Engineer: The target is a DUF2249 domain-containing protein from Vibrio, possibly just one domain of it, and the binder is an antibody Fv.

Target sequence: MVNVTYLDVSELEPPQPMREICNTLATMSKGTVLHVFHRREPVPLYDMLREKYAFQHQQLQESCHHIYIWHLGDVKCEHYVRTALHANDRT

Starting design: VH: QVQLVQSGAEVKKPGSSVKVSCKASGGSFSDSLIGWVRQAPGQGLEWMGVILPILGLTDYPQRFQGRVTITADESTATAYMELRSLRSDDTAVYYCARVSFRASDIGAMDYWGQGTLVTVSS VL: DIQMTQSPSSLSASVGDRVTITCRASDMVEDYLNWYQHKPGEAPKLLIYSASSLQTGVPSRFSGSGSGTDFTLTINNLQPEDFATYYCQQLRNSPYSFGGGTKVEIK

Here is the predicted structure of the unmutated complex.
């Protein structure tokens, strides 16, 4: 079973989106996927995260970005995210 | 208001190392990336790397071949850039800057330190 | 690595002129593109972020345009304080590279 933490930062003003994401990651255990709703892709964050985290991004429309973040090497979380992204592509 | 104050100018010999400090005040340190940029005489700006203090994560250009280390101390709101195995072409002004998501969540270097001149000569 | 090519490398202009500086990326950077002004003896200053958004406190005579790989900084009604070197920077992919700079000089 994969736990999913939902974090909607789409209406927060910078730097609150970055702060909320990083604070959540700092205490996130293995087996959890952080599912972020954001109005913008936080591109600089990705290069920083790849040492410890895996991530995927999906833009659903102009100001609707979904970012999934989980611990690097967590196969169950990776499978969950891959399945979620595949389902969105079919709709 | 955000201020970044860097350590003073240094004169170094080839083969030695230098550690430049960058103290932030008047704003949040932990919710910003701290980036480092240098400018050699007569040259443009060159990206050197970045740290995310809250998670302690770093990213560096491969061209420095492990010569650079960027660290942060959240308790003093200070970032450090250490460049090892100095060469004469490392003579430059070194800047720290806040890379803030404030403007657009893309990142922008919106507040800069005053610069630190490092001179490498035999 | 993404290379940022600025042109021209320098230009001469008079107060009141319109000047245009271009920046081309070697790969897609979308709108992850910033513009900075750099004067001797000072730290660089952010002018434009997200390709076209004006940073707070920057005069409206500065504007940015473009997306993808081709970007333009325009300075209308050039003022004496605008003589400086201008840099673009992409933040799409590390290393977050700068263009080579464009020096704007008094004619």
């Amino acid at each position: 079973m994969v736990n999913v933490t939902y974090l909607d930062v789409s209406e927060l003003e910078p730097p609150q989106p970055m702060r909320e994401i990083c604070n959540t990651l700092a205490t996130m255990s293995k087996g959890t996927v952080l599912h972020v709703f954001h109005r913008r892709e936080p591109v600089p964050l990705y290069d920083m995260l790849r040492e410890k985290y895996a991530f995927q991004h999906q833009q659903l429309q102009e100001s609707c970005h979904h970012i999934y973040i989980w611990h690097l090497g967590d196969v169950k979380c990776e499978h969950y995210v891959r399945t979620a992204l595949h389902a969105n592509d079919r709709t | 208001q955000v201020q970044l104050v860097q350590s003073g100018a240094e004169v170094k010999k080839p083969g030695s190392s230098v550690k430049v400090s960058c103290k932030a005040s008047g704003g949040s340190f932990s919710d910003s990336l701290i980036g480092w940029v240098r400018q050699a005489p007569g040259q443009g700006l060159e990206w050197m790397g970045v740290i995310l203090p809250i998670l302690g994560l770093t990213d560096y250009p491969q061209r420095f071949q492990g010569r650079v280390t960027i660290t942060a101390d959240e308790s003093t709101a200070t970032a450090y850039m250490e460049l090892r195995s100095l060469r004469s072409d490392d003579t430059a002004v070194y800047y720290c800057a806040r890379v803030s998501f404030r403007a657009s969540d893309i990142g922008a270097m919106d507040y800069w330190g005053q610069g630190t001149l490092v001179t490498v000569s035999s | 690595d993404i290379q940022m090519t600025q042109s021209p490398s320098s230009l001469s202009a008079s107060v009141g002129d319109r000047v245009t500086i271009t920046c081309r990326a070697s790969d897609m950077v979308e709108d992850y593109l910033n513009w900075y002004q750099h004067k001797p003896g000072e730290a660089p200053k952010l002018l434009i972020y997200s390709a076209s958004s004006l940073q707070t406190g920057v005069p409206s005579r500065f504007s940015g345009s473009g997306s993808g790989t081709d970007f333009t900084l325009t300075i209308n009604n050039l003022q004496p304080e605008d003589f400086a070197t201008y840099y673009c920077q992409q933040l799409r992919n590390s290393p977050y590279s700068f263009g080579g700079g464009t020096k704007v000089e008094i004619k």

What is the site like?

Analyst: It combines a helical face, where hydrophobic residues lie among charged ones, with a loop carrying Arg39, Arg40 and Glu41. At the start, CDR-H2 covers target Cys22, Leu25, Ala26, Met48 and Leu49, heavy-chain Phe101 rests on Met18, and heavy-chain Asp31 pairs with Arg19. Numbering is sequential along each chain, and residues without a chain label are the target's. All structures and outcomes here are computed rather than measured, so real binding may differ.

Engineer: What does heavy-chain L55V+F101Y+S104D do to binding?

Analyst: It is predicted to weaken it greatly. Beforehand, heavy-chain Leu55 lies against Cys22, Leu25 and Ala26, heavy-chain Phe101 meets Met18, and heavy-chain Ser104 grazes Arg40. The edited antibody cannot be placed reliably, so no single edit can be blamed.

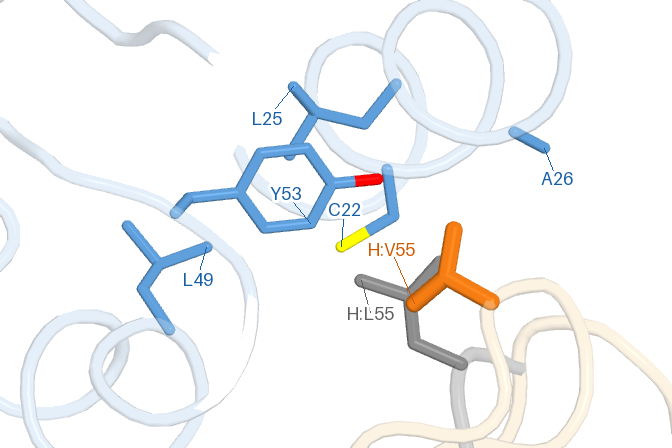
Heavy-chain L55V is shown near Cys22, Leu25 and Ala26, with the old side chain gray, the new one orange and target residues blue. In every panel, a dashed line is a polar contact in that particular model; the text counts only contacts that most of the models share.

Engineer: I'm worried light-chain L91Y+S94R might wreck binding. Should I be?

Analyst: Yes, binding is predicted to worsen sharply. In CDR-L3, light-chain Leu91 only brushes Pro44 and light-chain Ser94 has no lasting contact. Larger side chains may crowd the loop, but there is no trustworthy pose to confirm that.

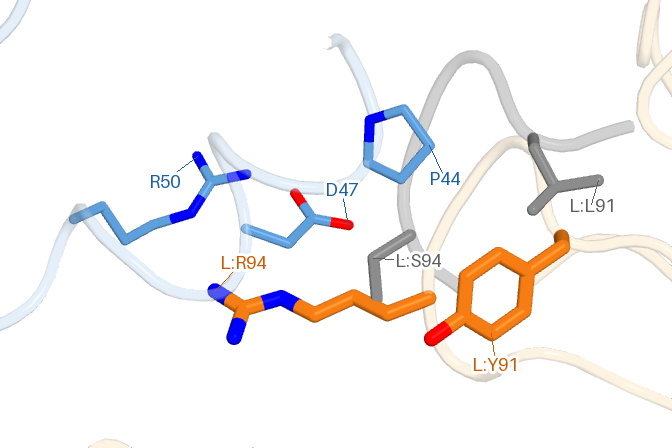
Light-chain L91Y+S94R is shown with Pro44, Asp47 and Arg50.

Engineer: What's heavy-chain R102K + light-chain E30S+L91M likely to do?

Analyst: Enhance binding, the prediction says, so this becomes the current lead. Light-chain Glu30 sits near the similarly negative Glu41, and serine plausibly relieves that repulsion. Heavy-chain Lys102 grazes Pro14 as the arginine does, while light-chain Met91 has no stable contact. Elsewhere, heavy-chain Asp105 gains a hydrogen bond to His38 and light-chain Arg92 settles against Val43. The edits' individual shares are unknown.

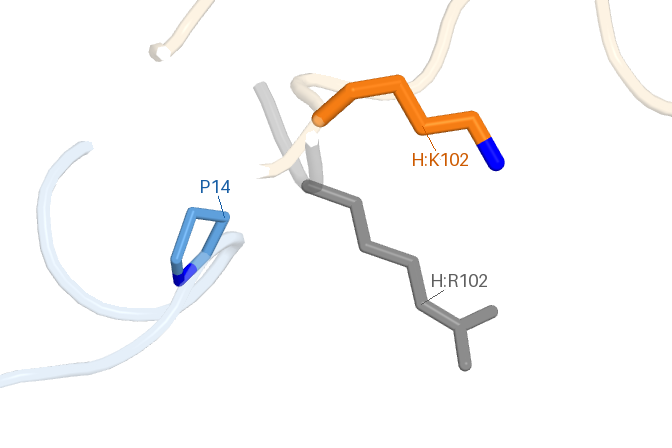
Heavy-chain R102K is shown beside Pro14.

Engineer: I'm thinking about heavy-chain F101Y+S104D. Worth it?

Analyst: Not for binding; little change is expected. In CDR-H3, the tyrosine keeps Met18 and trades Pro44 for Pro15. The aspartate forms a salt bridge with Arg39 but gives up serine's backbone hydrogen bond to Arg40, and light-chain Tyr96 stops packing against Asp47. Gains and losses may cancel.

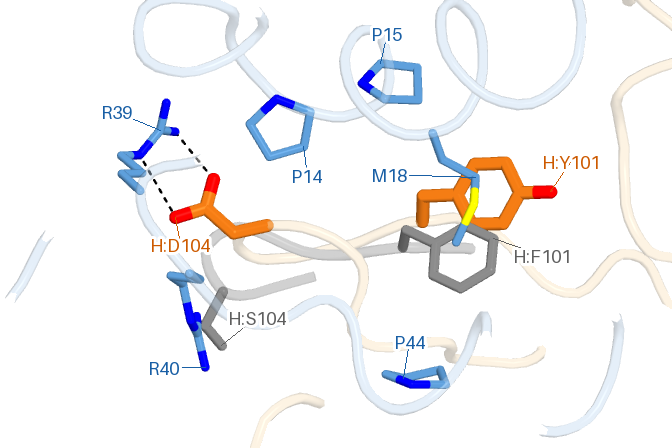
Heavy-chain F101Y+S104D is shown with Pro15, Met18, Arg39 and Arg40.

Engineer: What does heavy-chain T58R+I106D do to binding?

Analyst: It weakens predicted binding severely. In the current lead, heavy-chain Thr58 makes a backbone hydrogen bond to Glu51 and heavy-chain Ile106 leans on Arg40. Both new charges look complementary, yet no dependable pose emerges. Losing nonpolar contact with the arginine's long side chain is one possible cause.

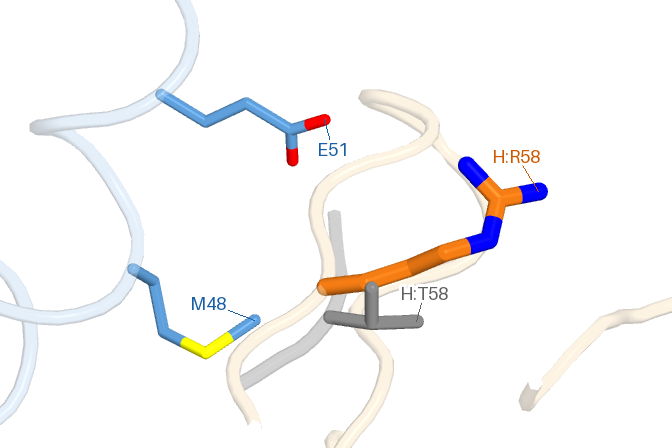
Heavy-chain T58R is shown near Met48 and Glu51.

Engineer: Should I worry about heavy-chain S104D + light-chain Y96F?

Analyst: No, it is predicted to enhance binding, and both edits join the current lead. The aspartate again pairs with Arg39 and lies against Arg40, suiting this basic loop. Phenylalanine lacks tyrosine's hydroxyl, loses the hydrogen bond and packing with Asp47, and just skims Pro44. Light-chain Tyr32 gains hydrogen bonds to Arg40 and the Glu41 backbone, perhaps outweighing lost heavy-chain contacts with Cys22 and Pro44.

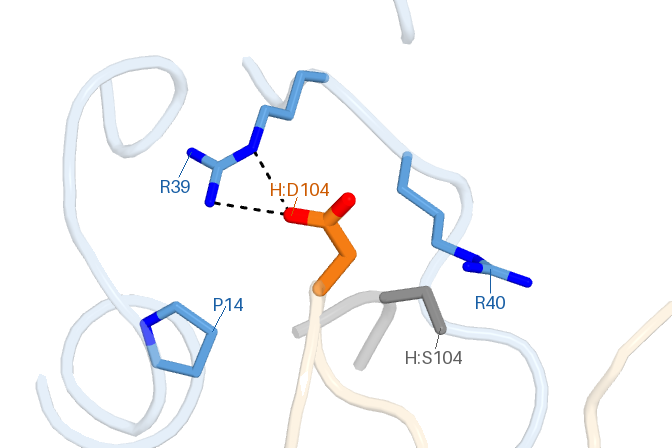
Heavy-chain S104D is shown with Pro14, Arg39 and Arg40.

Engineer: What's heavy-chain L55V+F101Y likely to do?

Analyst: Diminish binding greatly, by the prediction. Heavy-chain Leu55 covers Cys22, Leu25 and Ala26 and makes a backbone hydrogen bond to Lys52, while heavy-chain Phe101 sits on Met18. As in the first round, changing both leaves no reliable placement. Disturbing these hydrophobic contacts together may be too much.

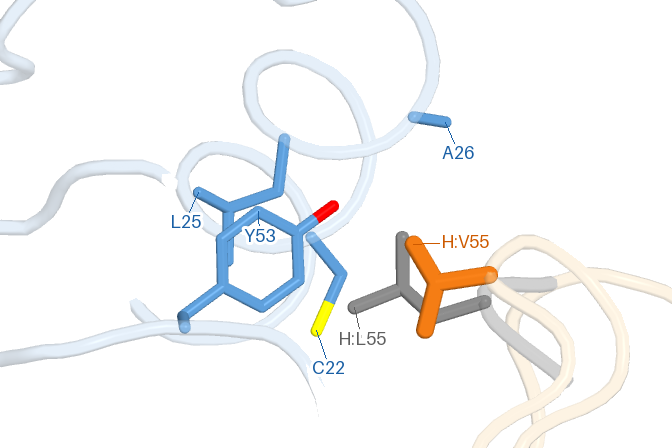
Heavy-chain L55V is shown with Cys22, Leu25, Ala26 and Tyr53.

Engineer: Is heavy-chain F101Y + light-chain S52T worth making?

Analyst: Not for binding, which is expected to stay about level. The tyrosine keeps Met18 and adds Pro15, while light-chain position 52 stays off the target. Hydrogen bonds appear elsewhere, to Asn23 and Arg40, so extra contacts need not mean a better design.

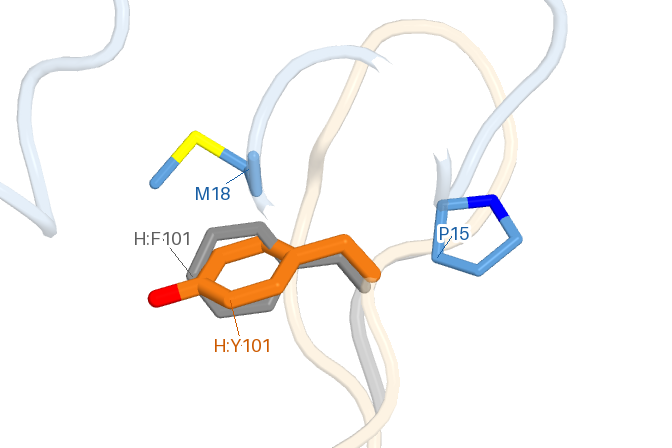
Heavy-chain F101Y is shown with Pro15 and Met18.

Engineer: What does heavy-chain T58W+F101I + light-chain N93M do?

Analyst: It weakens modelled binding drastically. Heavy-chain Thr58 lightly touches Met48 and Glu51, as light-chain Asn93 does Val43 and Asp47. Added bulk there, or losing the aromatic ring on Met18, could be responsible, but without a credible pose the cause stays open.

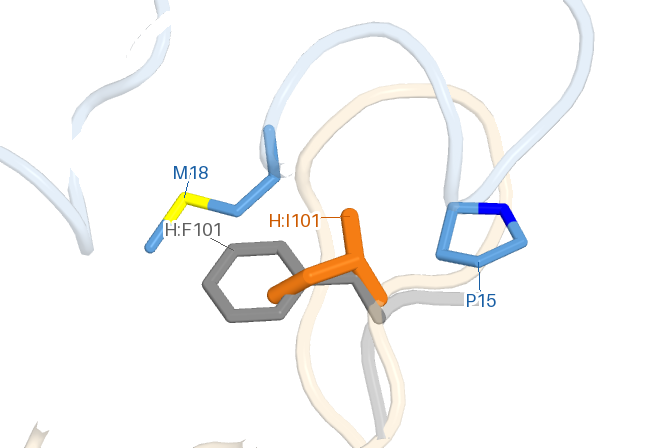
Heavy-chain F101I is shown with Pro15 and Met18.

Engineer: Might heavy-chain L57N + light-chain Y32L+R92A wreck binding?

Analyst: Yes, binding is predicted to be far worse. Heavy-chain Leu57 nestles against Met48, Leu49 and Lys52, a largely nonpolar surface that probably suits asparagine poorly. The other edits remove light-chain Tyr32, which bonds to Arg40 and Glu41, and light-chain Arg92, which meets Val43. No convincing complex remains to separate these effects.

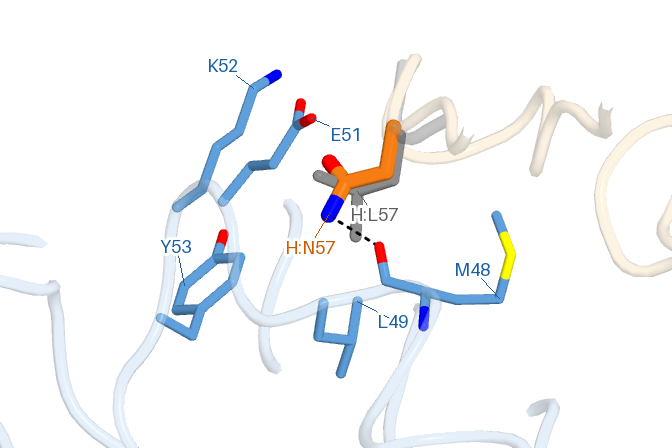
Heavy-chain L57N is shown with Met48, Leu49 and Lys52.

Engineer: What's heavy-chain L55V + light-chain F96L likely to do?

Analyst: Likely nothing notable to predicted binding, so the current lead stays. Valine keeps the old leucine's contacts and adds Tyr53, while light-chain position 96 loses only a faint touch on Pro44. Valine is therefore tolerated here, suggesting that its earlier failures depend on the combination with heavy-chain F101Y.

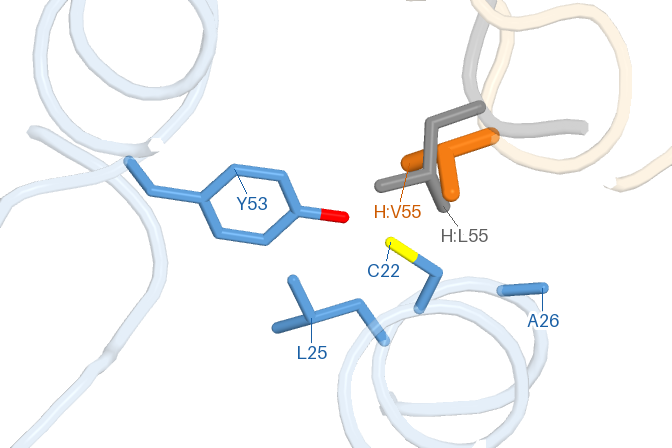
Heavy-chain L55V is shown among Cys22, Leu25, Ala26 and Tyr53.

Engineer: How about heavy-chain I54W + light-chain Y32R+S94R? Worth it?

Analyst: Probably not; binding is predicted to fall steeply. Heavy-chain Ile54 fits against Asn23 and Ala26, light-chain Tyr32 holds Arg40, and light-chain Ser94 makes a backbone hydrogen bond to Asp47. Tryptophan may crowd the helix and arginine may repel Arg40, though the new pose is too uncertain to tell.

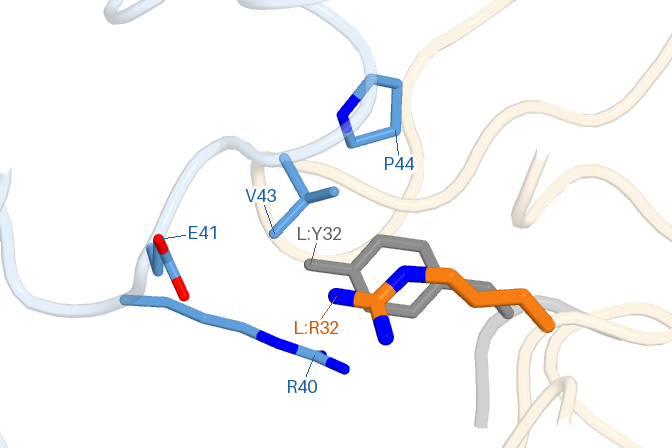
Light-chain Y32R is shown with Arg40, Glu41, Val43 and Pro44.

Engineer: What does heavy-chain I54S+L57I + light-chain D31W do to binding?

Analyst: It weakens computed binding greatly. The small serine loses isoleucine's fit against Asn23 and Ala26, and tryptophan replaces a salt bridge to Arg40 with a glancing touch. Heavy-chain Ile57 retains Met48, Leu49 and Lys52 and adds Tyr53, so the other two edits look more suspect.

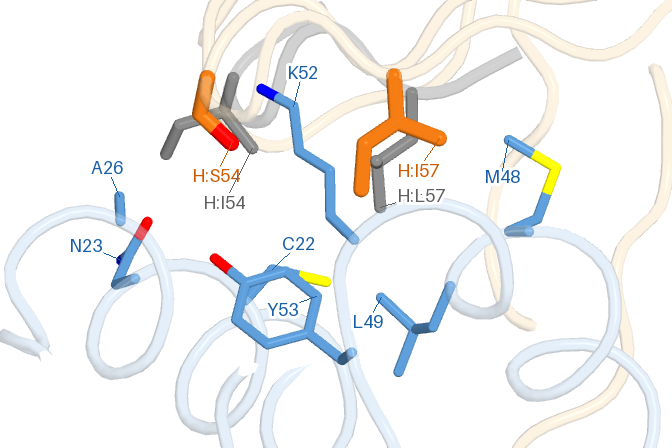
Heavy-chain I54S+L57I is shown with Asn23, Ala26, Met48 and Leu49.

Engineer: Should heavy-chain T58K + light-chain F96Y concern me?

Analyst: Yes, binding is predicted to worsen. Heavy-chain position 58 goes from grazing Met48 and Glu51 to a backbone hydrogen bond with Glu51, without a salt bridge. The restored tyrosine only brushes Pro44 and Asp47, lacking its earlier hydrogen bond. These contacts don't explain the decline.

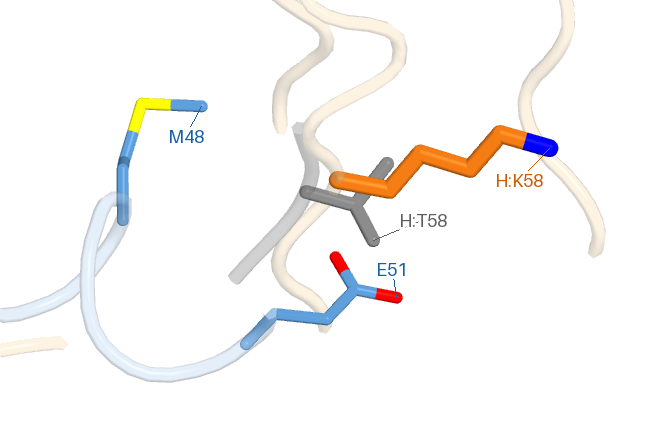
Heavy-chain T58K is shown near Met48 and Glu51.

Engineer: What's heavy-chain D31Y + light-chain D31R likely to do?

Analyst: It is expected to diminish binding. Each aspartate loses a salt bridge, the heavy-chain one to Arg19 and the light-chain one to Arg40. The tyrosine spreads over Arg19, Cys22 and Asn23, hydrogen-bonding to the last, while the arginine finds no steady partner. The new contacts apparently cannot replace the charge pairing.

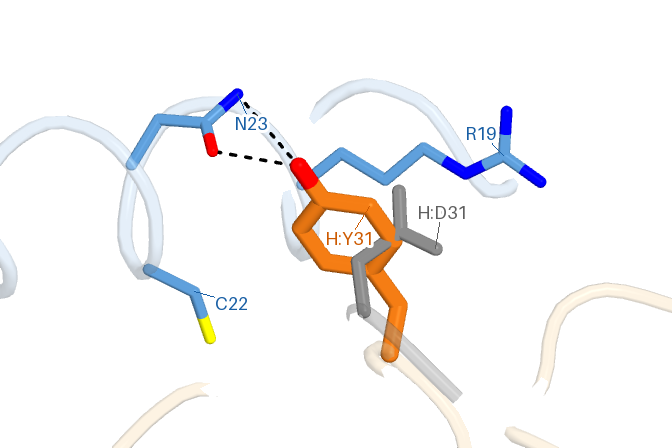
Heavy-chain D31Y is shown with Arg19, Cys22 and Asn23.

Engineer: I'm considering heavy-chain F101Y+A108G. Worth it?

Analyst: Probably, yes. A gain in binding is predicted, and both edits enter the current lead. The ring extends its contact from Met18 to Pro15 and Arg19, and heavy-chain Asp31 gains a hydrogen bond to Asn23, although the one to His38 is lost. Heavy-chain position 108 has no stable contact either way. Since the tyrosine brings no gain in earlier combinations, glycine may help by letting CDR-H3 settle differently, but it is never tested alone.

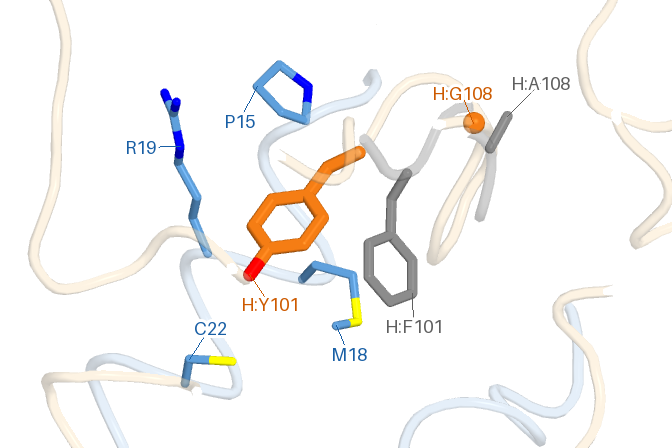
Heavy-chain F101Y+A108G is shown with Pro15, Met18, Arg19 and Cys22.

Engineer: What does heavy-chain D31K+T58R+A103W do?

Analyst: It weakens predicted binding severely, leaving no reliable pose. Lysine puts a positive charge where aspartate pairs with Arg19, which probably repels. Arginine replaces the threonine bonded to Glu51, and tryptophan may not fit where alanine skims Pro14 and Arg40.

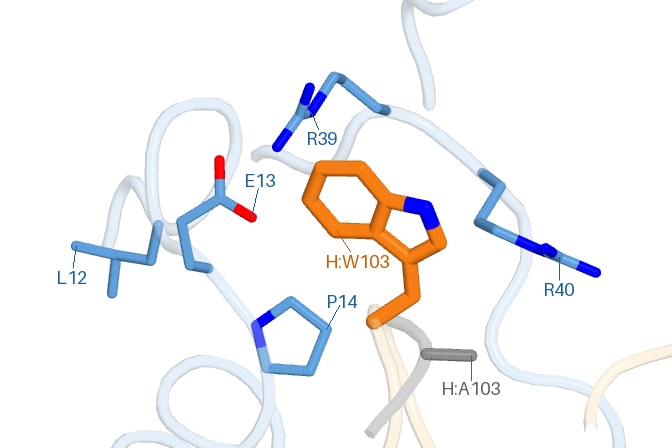
Heavy-chain A103W is shown near Pro14, Arg39 and Arg40.

Engineer: Should I worry about heavy-chain S28N+M109L?

Analyst: No, it seems to leave modelled binding alone, and neither edit is kept. In CDR-H1, asparagine rests more fully on Arg19 than serine does, apparently to little effect. Heavy-chain position 109 stays off the target.

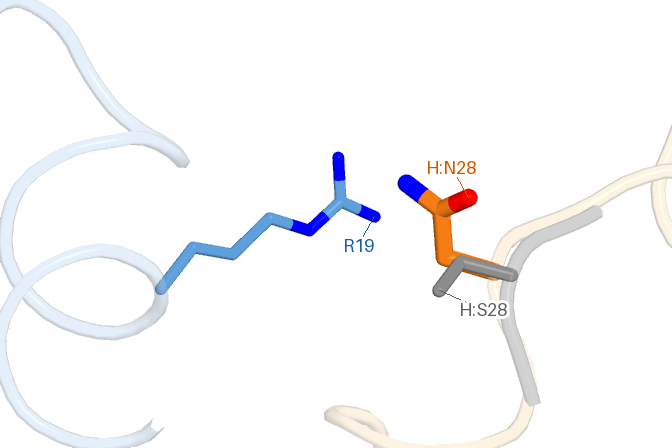
Heavy-chain S28N is shown beside Arg19.

Engineer: Which design is best overall?

Analyst: The one carrying heavy-chain F101Y+R102K+S104D+A108G and light-chain E30S+L91M+Y96F. It is predicted to bind far better than the start, with a confidently modelled interface.

Final design: VH: QVQLVQSGAEVKKPGSSVKVSCKASGGSFSDSLIGWVRQAPGQGLEWMGVILPILGLTDYPQRFQGRVTITADESTATAYMELRSLRSDDTAVYYCARVSYKADDIGGMDYWGQGTLVTVSS VL: DIQMTQSPSSLSASVGDRVTITCRASDMVSDYLNWYQHKPGEAPKLLIYSASSLQTGVPSRFSGSGSGTDFTLTINNLQPEDFATYYCQQMRNSPFSFGGGTKVEIK

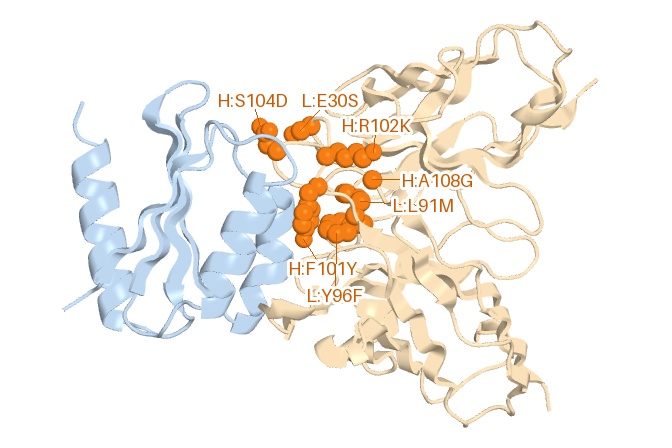
The final complex is shown with the target pale blue, the binder pale orange and side chains that differ from the start as orange spheres.

Engineer: So what does this target want from a binder?

Analyst: The predictions favor hydrophobic cover on the helices: heavy-chain Leu33, Val50 and Leu57 around Met48, heavy-chain Leu52, Ile54 and Leu55 along Cys22 to Ala26, and an aromatic ring at heavy-chain position 101 on Met18.

They also favor acids facing the arginines: heavy-chain Asp31 at Arg19, heavy-chain Asp104 at Arg39, and heavy-chain Asp105 and light-chain Asp31 at Arg40. Light-chain Tyr32 adds hydrogen bonds to that loop, light-chain Arg92 covers Val43, and light-chain Ser94 meets Asp47. Neutral light-chain Ser30, nonpolar light-chain Phe96 and flexible heavy-chain Gly108 each accompany a gain.

They disfavor replacing the position 31 aspartates or light-chain Tyr32, making the CDR-H2 hydrophobic patch polar, putting large residues at heavy-chain position 58 or light-chain position 94, and combining heavy-chain L55V+F101Y. Because every round changes several residues, these preferences remain inferences.